The target was a DUF3768 domain-containing protein from a Hyphomicrobiales bacterium, represented by this sequence: MEQLNYKIAQLNDECRQSGGRIGRLMLTEGFKVTFPIVDIAEINELVATYNDFNEENDPHSEHDMGFFDYQNYKIIWRIDYYDIDLNYRSEDPSNSQITTRVLTIMLASNY

The starting design was a 72-residue minibinder: SFRSFEVELEYDSKEELQEALEELNEYIGSINLEGKSGKVKVTFEGYRFELEWNEDEDGKVTLRLKVERLSN

This is the structural model for those sequences.
Amino acid sequence: MEQLNYKIAQLNDECRQSGGRIGRLMLTEGFKVTFPIVDIAEINELVATYNDFNEENDPHSEHDMGFFDYQNYKIIWRIDYYDIDLNYRSEDPSNSQITTRVLTIMLASNY
Amino acid sequence: SFRSFEVELEYDSKEELQEALEELNEYIGSINLEGKSGKVKVTFEGYRFELEWNEDEDGKVTLRLKVERLSN
Repeated sequence: MEQLNYKIAQLNDECRQSGGRIGRLMLTEGFKVTFPIVDIAEINELVATYNDFNEENDPHSEHDMGFFDYQNYKIIWRIDYYDIDLNYRSEDPSNSQITTRVLTIMLASNY
Repeated sequence: SFRSFEVELEYDSKEELQEALEELNEYIGSINLEGKSGKVKVTFEGYRFELEWNEDEDGKVTLRLKVERLSN
């Protein structure tokens, strides 16, 4: 159990720290219409450097979501696990050969 | 820190795309979006922005945005 959560967290951290380059980056419509492109780049950098995991917000130690403030907005990021073709959920999120991680960035007000 | 990422954005018009470029426009002057398509590269605040835009027949604009972090 603990070993599996460590591997999932490692893969999630790699996806997030790459800015979604490892995996797929998605921006919700509400997020895209709110921010100019320089802010989008700055926000994704804050996602890539996010490190505020604790037992309350990350009880399974998977590192699969978080939130932070940017200006007057609350930003949420989340990683979901899909198969390679993005058709179905992954059968094994710890297996990067069959899993596409999708990093989604959104506004809390649109959640 | 990311090294680079790419995303595709859609805007209802060139005017909306120009608004999304506001910080870059303030830095280098208004970016020229004349024509049906174009490509612009701008370095700003430690990032290289590569902007490739294309306007369809309805006036909607697709922006292919590549952002590269310029760090030593």

The site centred on the target helix running from Ile37 through Val38, Ala41 and Asn44 to Glu45. The binder's helix met its near end through Ala20, Leu21 and Leu24, while the binder's strands covered it with Phe44, Tyr47, Phe49 and several aliphatic residues. On the binder's first strand, Phe5, Val7 and Leu9 reached target Leu25, Leu27 and Lys32, respectively. Binder Phe2 lay between target Gln17 to Gly19 and the helix, and binder Ser1 and Arg69 made polar contacts with target Glu45.

All structures and binding outcomes described here were predicted by computer, and none was measured. In each round, a script applied edits to the current lead, the best design up to that point.

## Round 1: A20W/R69E

In this binder, A20W/R69E was predicted to reduce binding sharply. Binder Ala20 had shared a backbone hydrogen bond with target Ile37; in a shifted pose, the bulky tryptophan bonded to target Phe35 instead. R69E turned a salt bridge with target Glu45 into a pairing of like charges. Crowding, repulsion or both may have been responsible, and the starting design remained the lead.

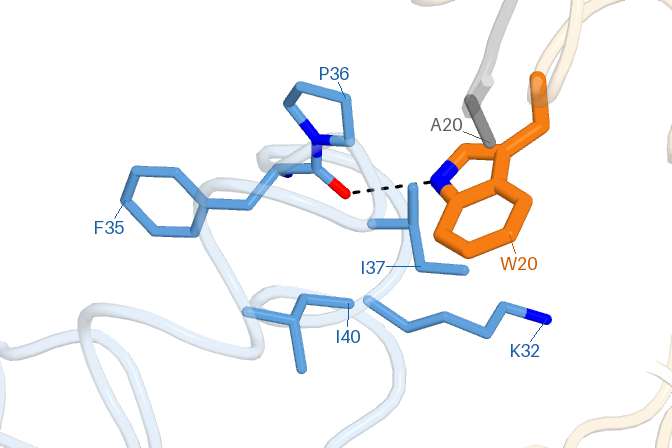
A20W beside target Phe35, Ile37 and Ile40, with the old side chain in gray, the new one in orange and target residues in blue. In every panel, a dashed line is a polar contact in that particular model; the text follows the consensus of the predictions, so the two can differ.

## Round 2: E16Q/E22S

Given E16Q/E22S, the variant was expected to surpass the current lead in binding the target. On the binder's helix, Gln16 grazed target Val33, where glutamate had made no steady contact, and Ser22 kept only a trace of the earlier packing against target Pro36. These contacts did not explain the gain, although shedding negative charge may have suited a site bearing acidic residues. Both edits were carried forward.

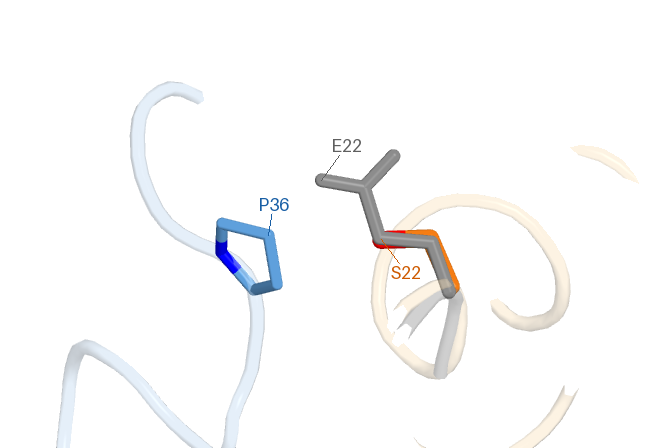
E22S next to target Pro36.

## Round 3: F5M/L9F

Here F5M/L9F lowered predicted binding by a wide margin. Both first-strand positions kept their target partners (Leu25, Ala41 and Asn44 for position 5, Lys32 for position 9) and added Ile40, but binder Phe2 lost its packing on target Asn44 and Glu45. The reshaped strand may have unseated the neighbouring loop, a cost that extra contacts could not repay.

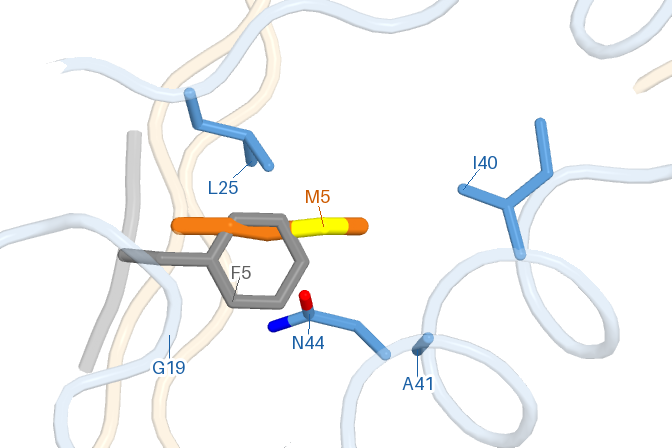
F5M among target Leu25, Ile40, Ala41 and Asn44.

## Round 4: F2H/F44L

F2H/F44L amounted to a downgrade in modelled binding. Binder Phe2 had bonded to the backbone of target Gln17 and rested against Ser18, Asn44 and Glu45, whereas histidine moved to target Arg21. On the binder's second strand, Leu44 scarcely reached target Val38, which phenylalanine had covered. Either loss of hydrophobic packing could have mattered.

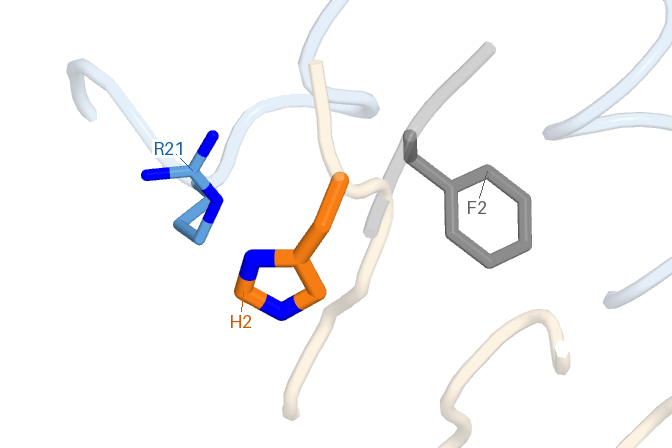
F2H near target Arg21, with the old binder laid onto the new pose.

## Round 5: E23G/F49Y

In this binder, E23G/F49Y did not appreciably alter computed binding. Tyr49, on the binder's third strand, covered target Ile37, Val38 and Ala41 as phenylalanine had, suggesting room for a hydroxyl. Binder Gly23 gave up most of the contact with target Val38 but removed a negative charge near target Asp39, effects that may have cancelled. The edits were not kept.

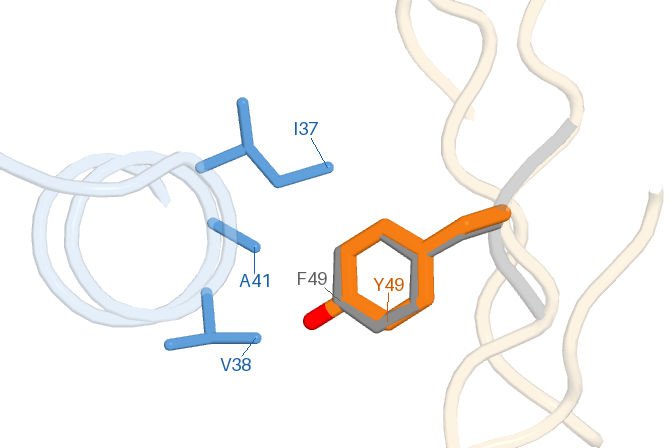
F49Y against target Ile37, Val38 and Ala41.

## Round 6: F5K/F49K

Given F5K/F49K, the variant was expected to fall far short of the current lead in binding. The two binder rings had covered a largely nonpolar surface including target Leu25, Ile37, Val38 and Ala41. With lysines in their place, the binder could not be positioned reliably, plausibly because burying charge there is costly.

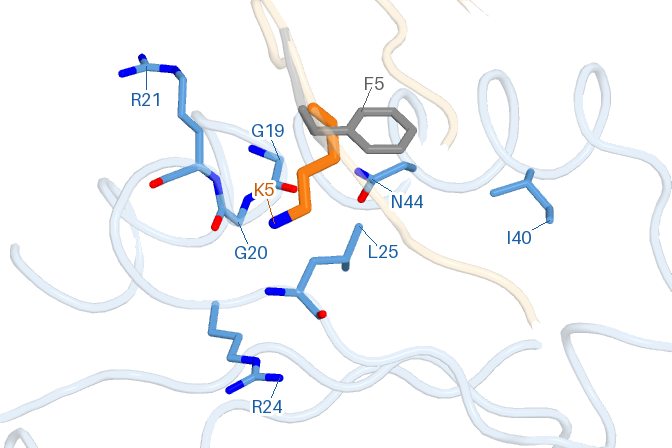
F5K near target Leu25, Ile40 and Asn44, with the variant laid onto the earlier design's pose.

## Round 7: S1M/L24F

Here S1M/L24F lowered predicted binding. Binder Met1 exchanged serine's hydrogen bond to target Glu45 for glancing contacts. On the binder's helix, Phe24 retained target Val38 but lost Ile37, as did binder Leu51. New hydrogen bonds from binder Glu23 to the target backbone apparently did not compensate.

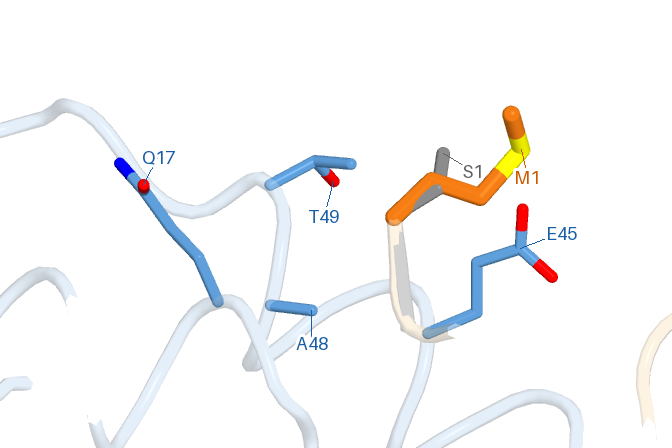
S1M beside target Gln17, Glu45, Ala48 and Thr49.

## Round 8: A20T/Y47M

A20T/Y47M was a severe downgrade to modelled binding. Binder Thr20 kept the backbone bond to target Ile37 and added a hydrogen bond to target Phe35, while binder Met47 lay against target Ala41 as tyrosine had. The contacts offered no clear explanation, though a branched residue may have fitted poorly so near the target backbone, or the ring at position 47 may have been missed.

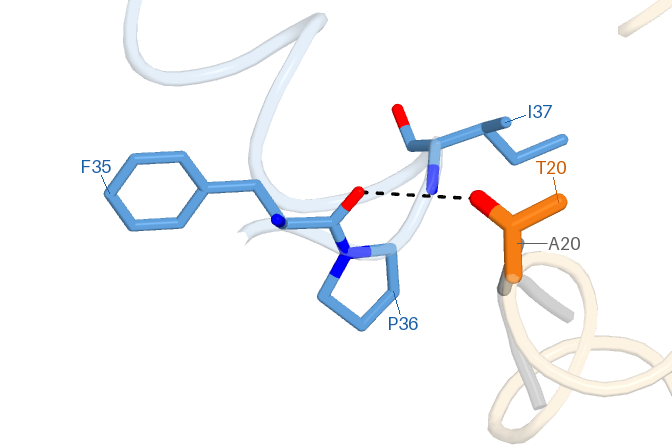
A20T beside target Phe35, Pro36 and Ile37.

## Round 9: F2R/R69N

In this binder, F2R/R69N reduced computed binding. Binder Arg2 held none of phenylalanine's contacts, and Asn69 offered target Glu45 a hydrogen bond in place of a salt bridge. Binder Arg3 took over the pairing with that glutamate, which seemingly could not make up for the losses.

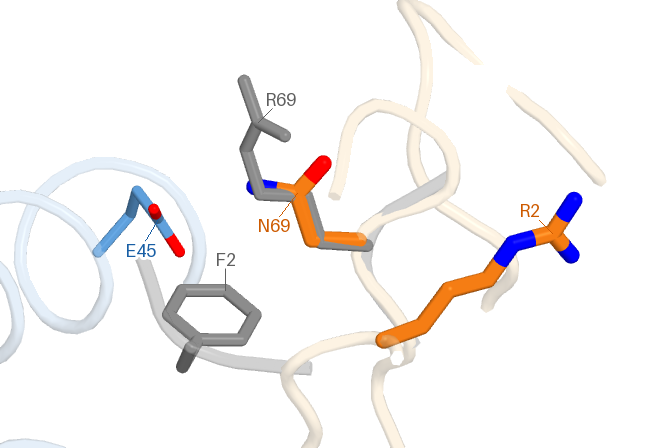
F2R/R69N with target Glu45, the old binder laid onto the new pose.

## Round 10: V7P/F49Q

With V7P/F49Q, the variant was expected to bind far less well than the current lead, and no dependable arrangement of the complex emerged. Binder Val7 had rested on target Leu25 and Leu27, and binder Phe49 on the target helix. Proline, lacking a backbone amide hydrogen, may have disrupted the first strand, while glutamine was probably too polar to replace the ring.

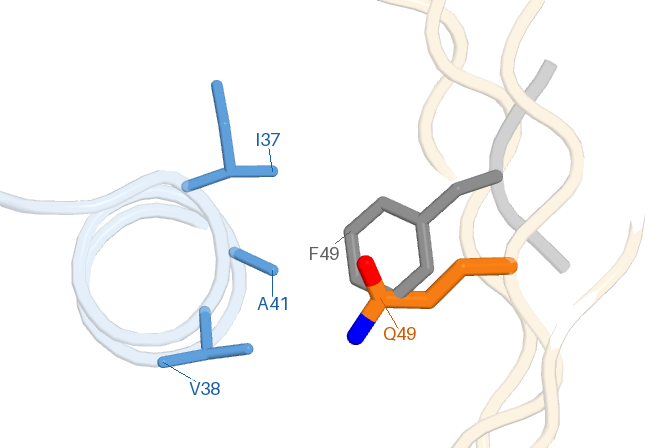
F49Q with target Ile37, Val38 and Ala41.

## Round 11: E19T/V67G

Here E19T/V67G lowered predicted binding steeply. Binder Glu19 and Val67 had only brushed target Pro36 and Ala41, respectively, and losing those contacts seemed too little to explain the drop. Glycine may have loosened the binder's fourth strand and its neighbours, consistent with binder Phe49 parting from target Ile37.

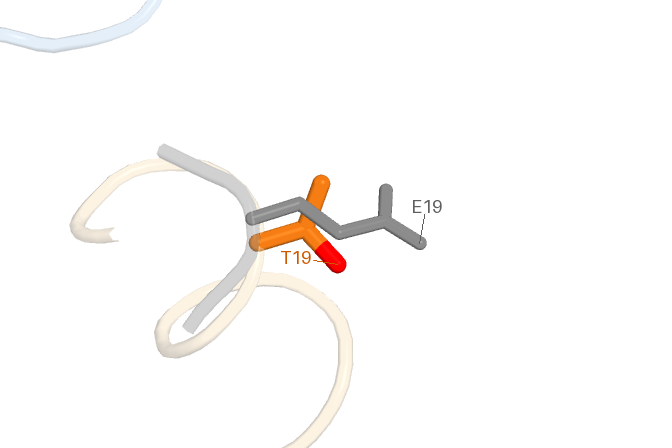
E19T, with no target residue close enough to be drawn.

## Round 12: F2N/E8D

F2N/E8D counted as a downgrade in modelled binding. Binder Asn2 left phenylalanine's site and merely skimmed target Arg21, while binder Asp8 gained a faint contact with target Lys32. As with histidine and arginine at position 2, binder Ser1 lost target Glu45 and binder Arg3 paired with it. This recurrence pointed to removal of the phenyl ring as the likely cause.

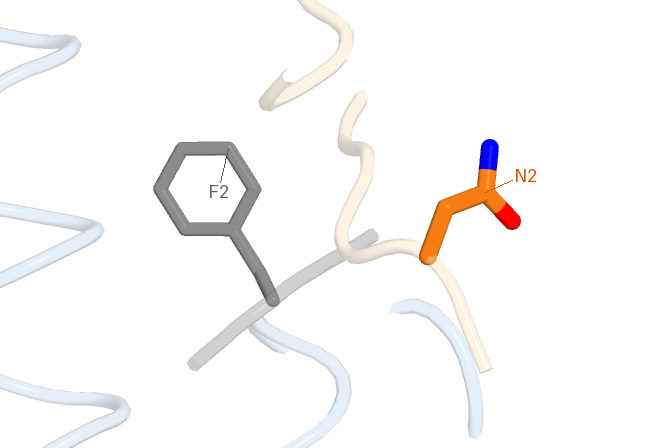
F2N, with the old binder laid onto the new pose and no target residue near enough to be drawn.

## Round 13: S1D/S22K

In this binder, S1D/S22K was predicted to reduce binding. Binder Asp1 lost serine's hydrogen bond to target Glu45, perhaps because the two carboxylates repelled each other. Binder Lys22 restored fuller packing on target Pro36, but its own effect could not be separated. The design from round 2 remained the lead.

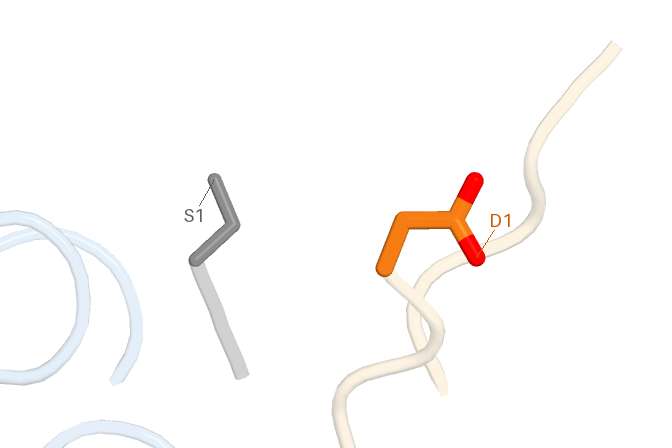
S1D, with the old binder laid onto the new pose and no target residue within drawing range.

## Round 14: F2Y/R3E

Given F2Y/R3E, the variant was expected to outdo the current lead in binding. Binder Tyr2 preserved the backbone bond to target Gln17 and the packing on Ser18, Asn44 and Glu45. It also reached target Gly19 and hydrogen-bonded to the backbone of Ala41, presumably through its hydroxyl. Binder position 3 had no steady contact before or after, making tyrosine the more visible explanation, though neither edit was tested alone. Both were carried forward.

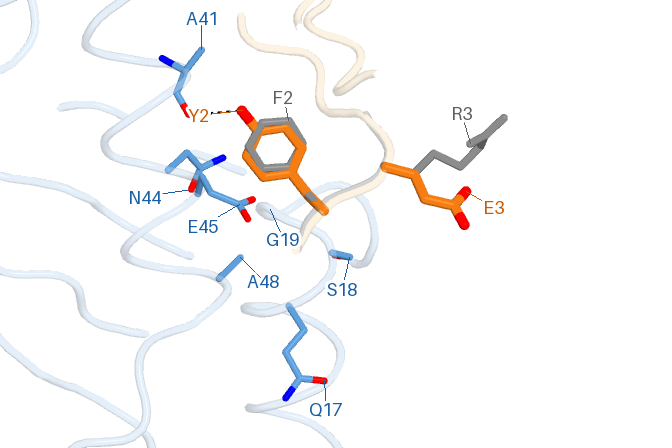
F2Y/R3E with target Gln17, Ser18, Gly19, Ala41, Asn44 and Glu45.

## Round 15: S4Q/Y11V

Here S4Q/Y11V lowered computed binding greatly. Binder Gln4, like serine, made only marginal contact near target Arg21. Binder Val11 lost tyrosine's packing on target Lys32, and the backbone of binder Glu10 lost its hydrogen bond to the same lysine. An aromatic ring can lie along a lysine's aliphatic stem, and this one may have secured the end of the first strand.

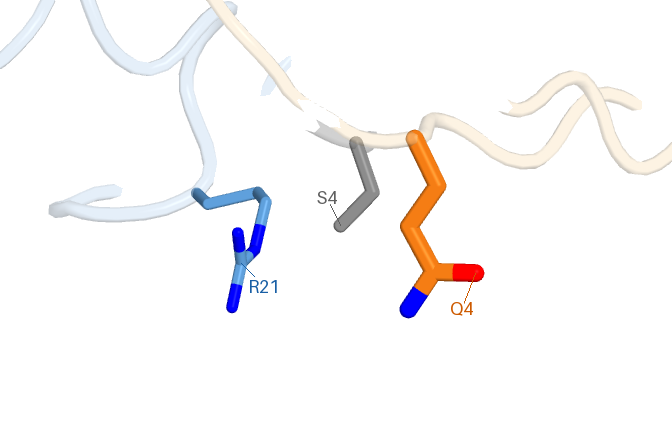
S4Q beside target Arg21.

## Round 16: S4G/S71N

S4G/S71N was essentially neutral for predicted binding. Binder Gly4 gained a backbone hydrogen bond to target Arg21, while binder Tyr2 traded its bond with target Gln17 for one with Asn44, so gains and losses may have balanced. Binder position 71 stayed clear of the target, and the lead was unchanged.

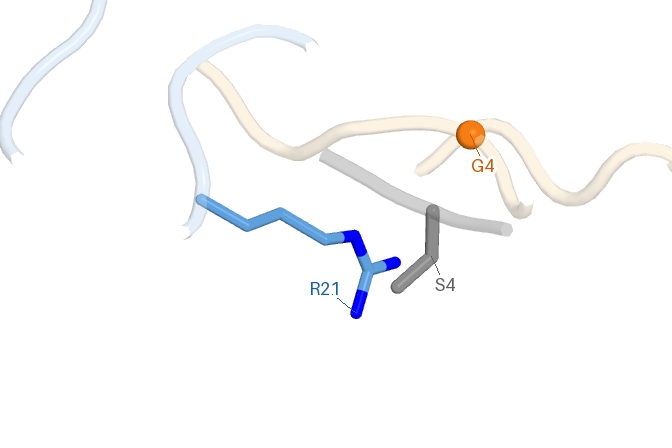
S4G beside target Arg21.

## Round 17: Y27F/S71N

In this binder, Y27F/S71N left modelled binding about the same. Neither the helix position nor the loop position engaged the target steadily, before or after, which probably explained the tolerance. The edits were not kept.

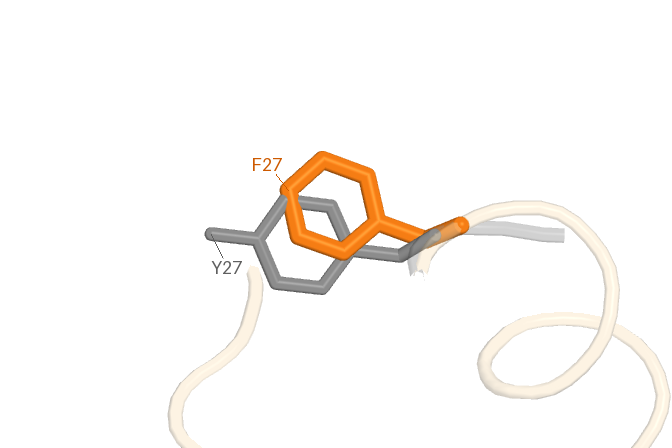
Y27F, with no target residue close enough to appear.

## The resulting design

The best design came from round 14, carried E16Q/E22S and F2Y/R3E, and was predicted to bind better than the start, with a confidently modelled interface. Its sequence was: SYESFEVELEYDSKEQLQEALSELNEYIGSINLEGKSGKVKVTFEGYRFELEWNEDEDGKVTLRLKVERLSN

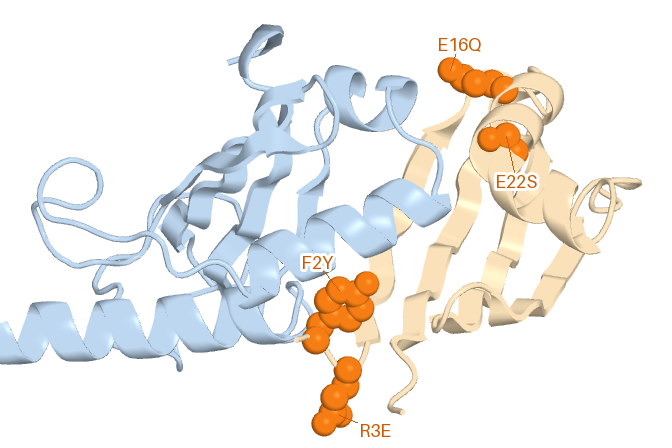
The whole final complex, with the target in pale blue, the binder in pale orange and side chains that differ from the start as orange spheres.

Because edits came in pairs, the preferences of single positions remained inferences. The predictions favored hydrophobic cover over target Ile37, Val38 and Ala41, supplied by binder Leu24, Phe44, Tyr47 and either phenylalanine or tyrosine at 49. They also favored keeping binder Phe5, Val7, Leu9 and Tyr11 along target Leu25, Leu27 and Lys32, and a small alanine at binder position 20, where the backbones met. Binder position 2 fared best with a six-membered aromatic ring, with tyrosine in the best design. Target Glu45 was best served by binder Ser1 and Arg69, and neutral polar residues suited binder positions 16 and 22.

The predictions disfavored charged or amide side chains in place of the binder's interface rings, acidic residues facing target Glu45, added bulk at binder position 20, and proline or glycine at binder strand positions 7 and 67, respectively.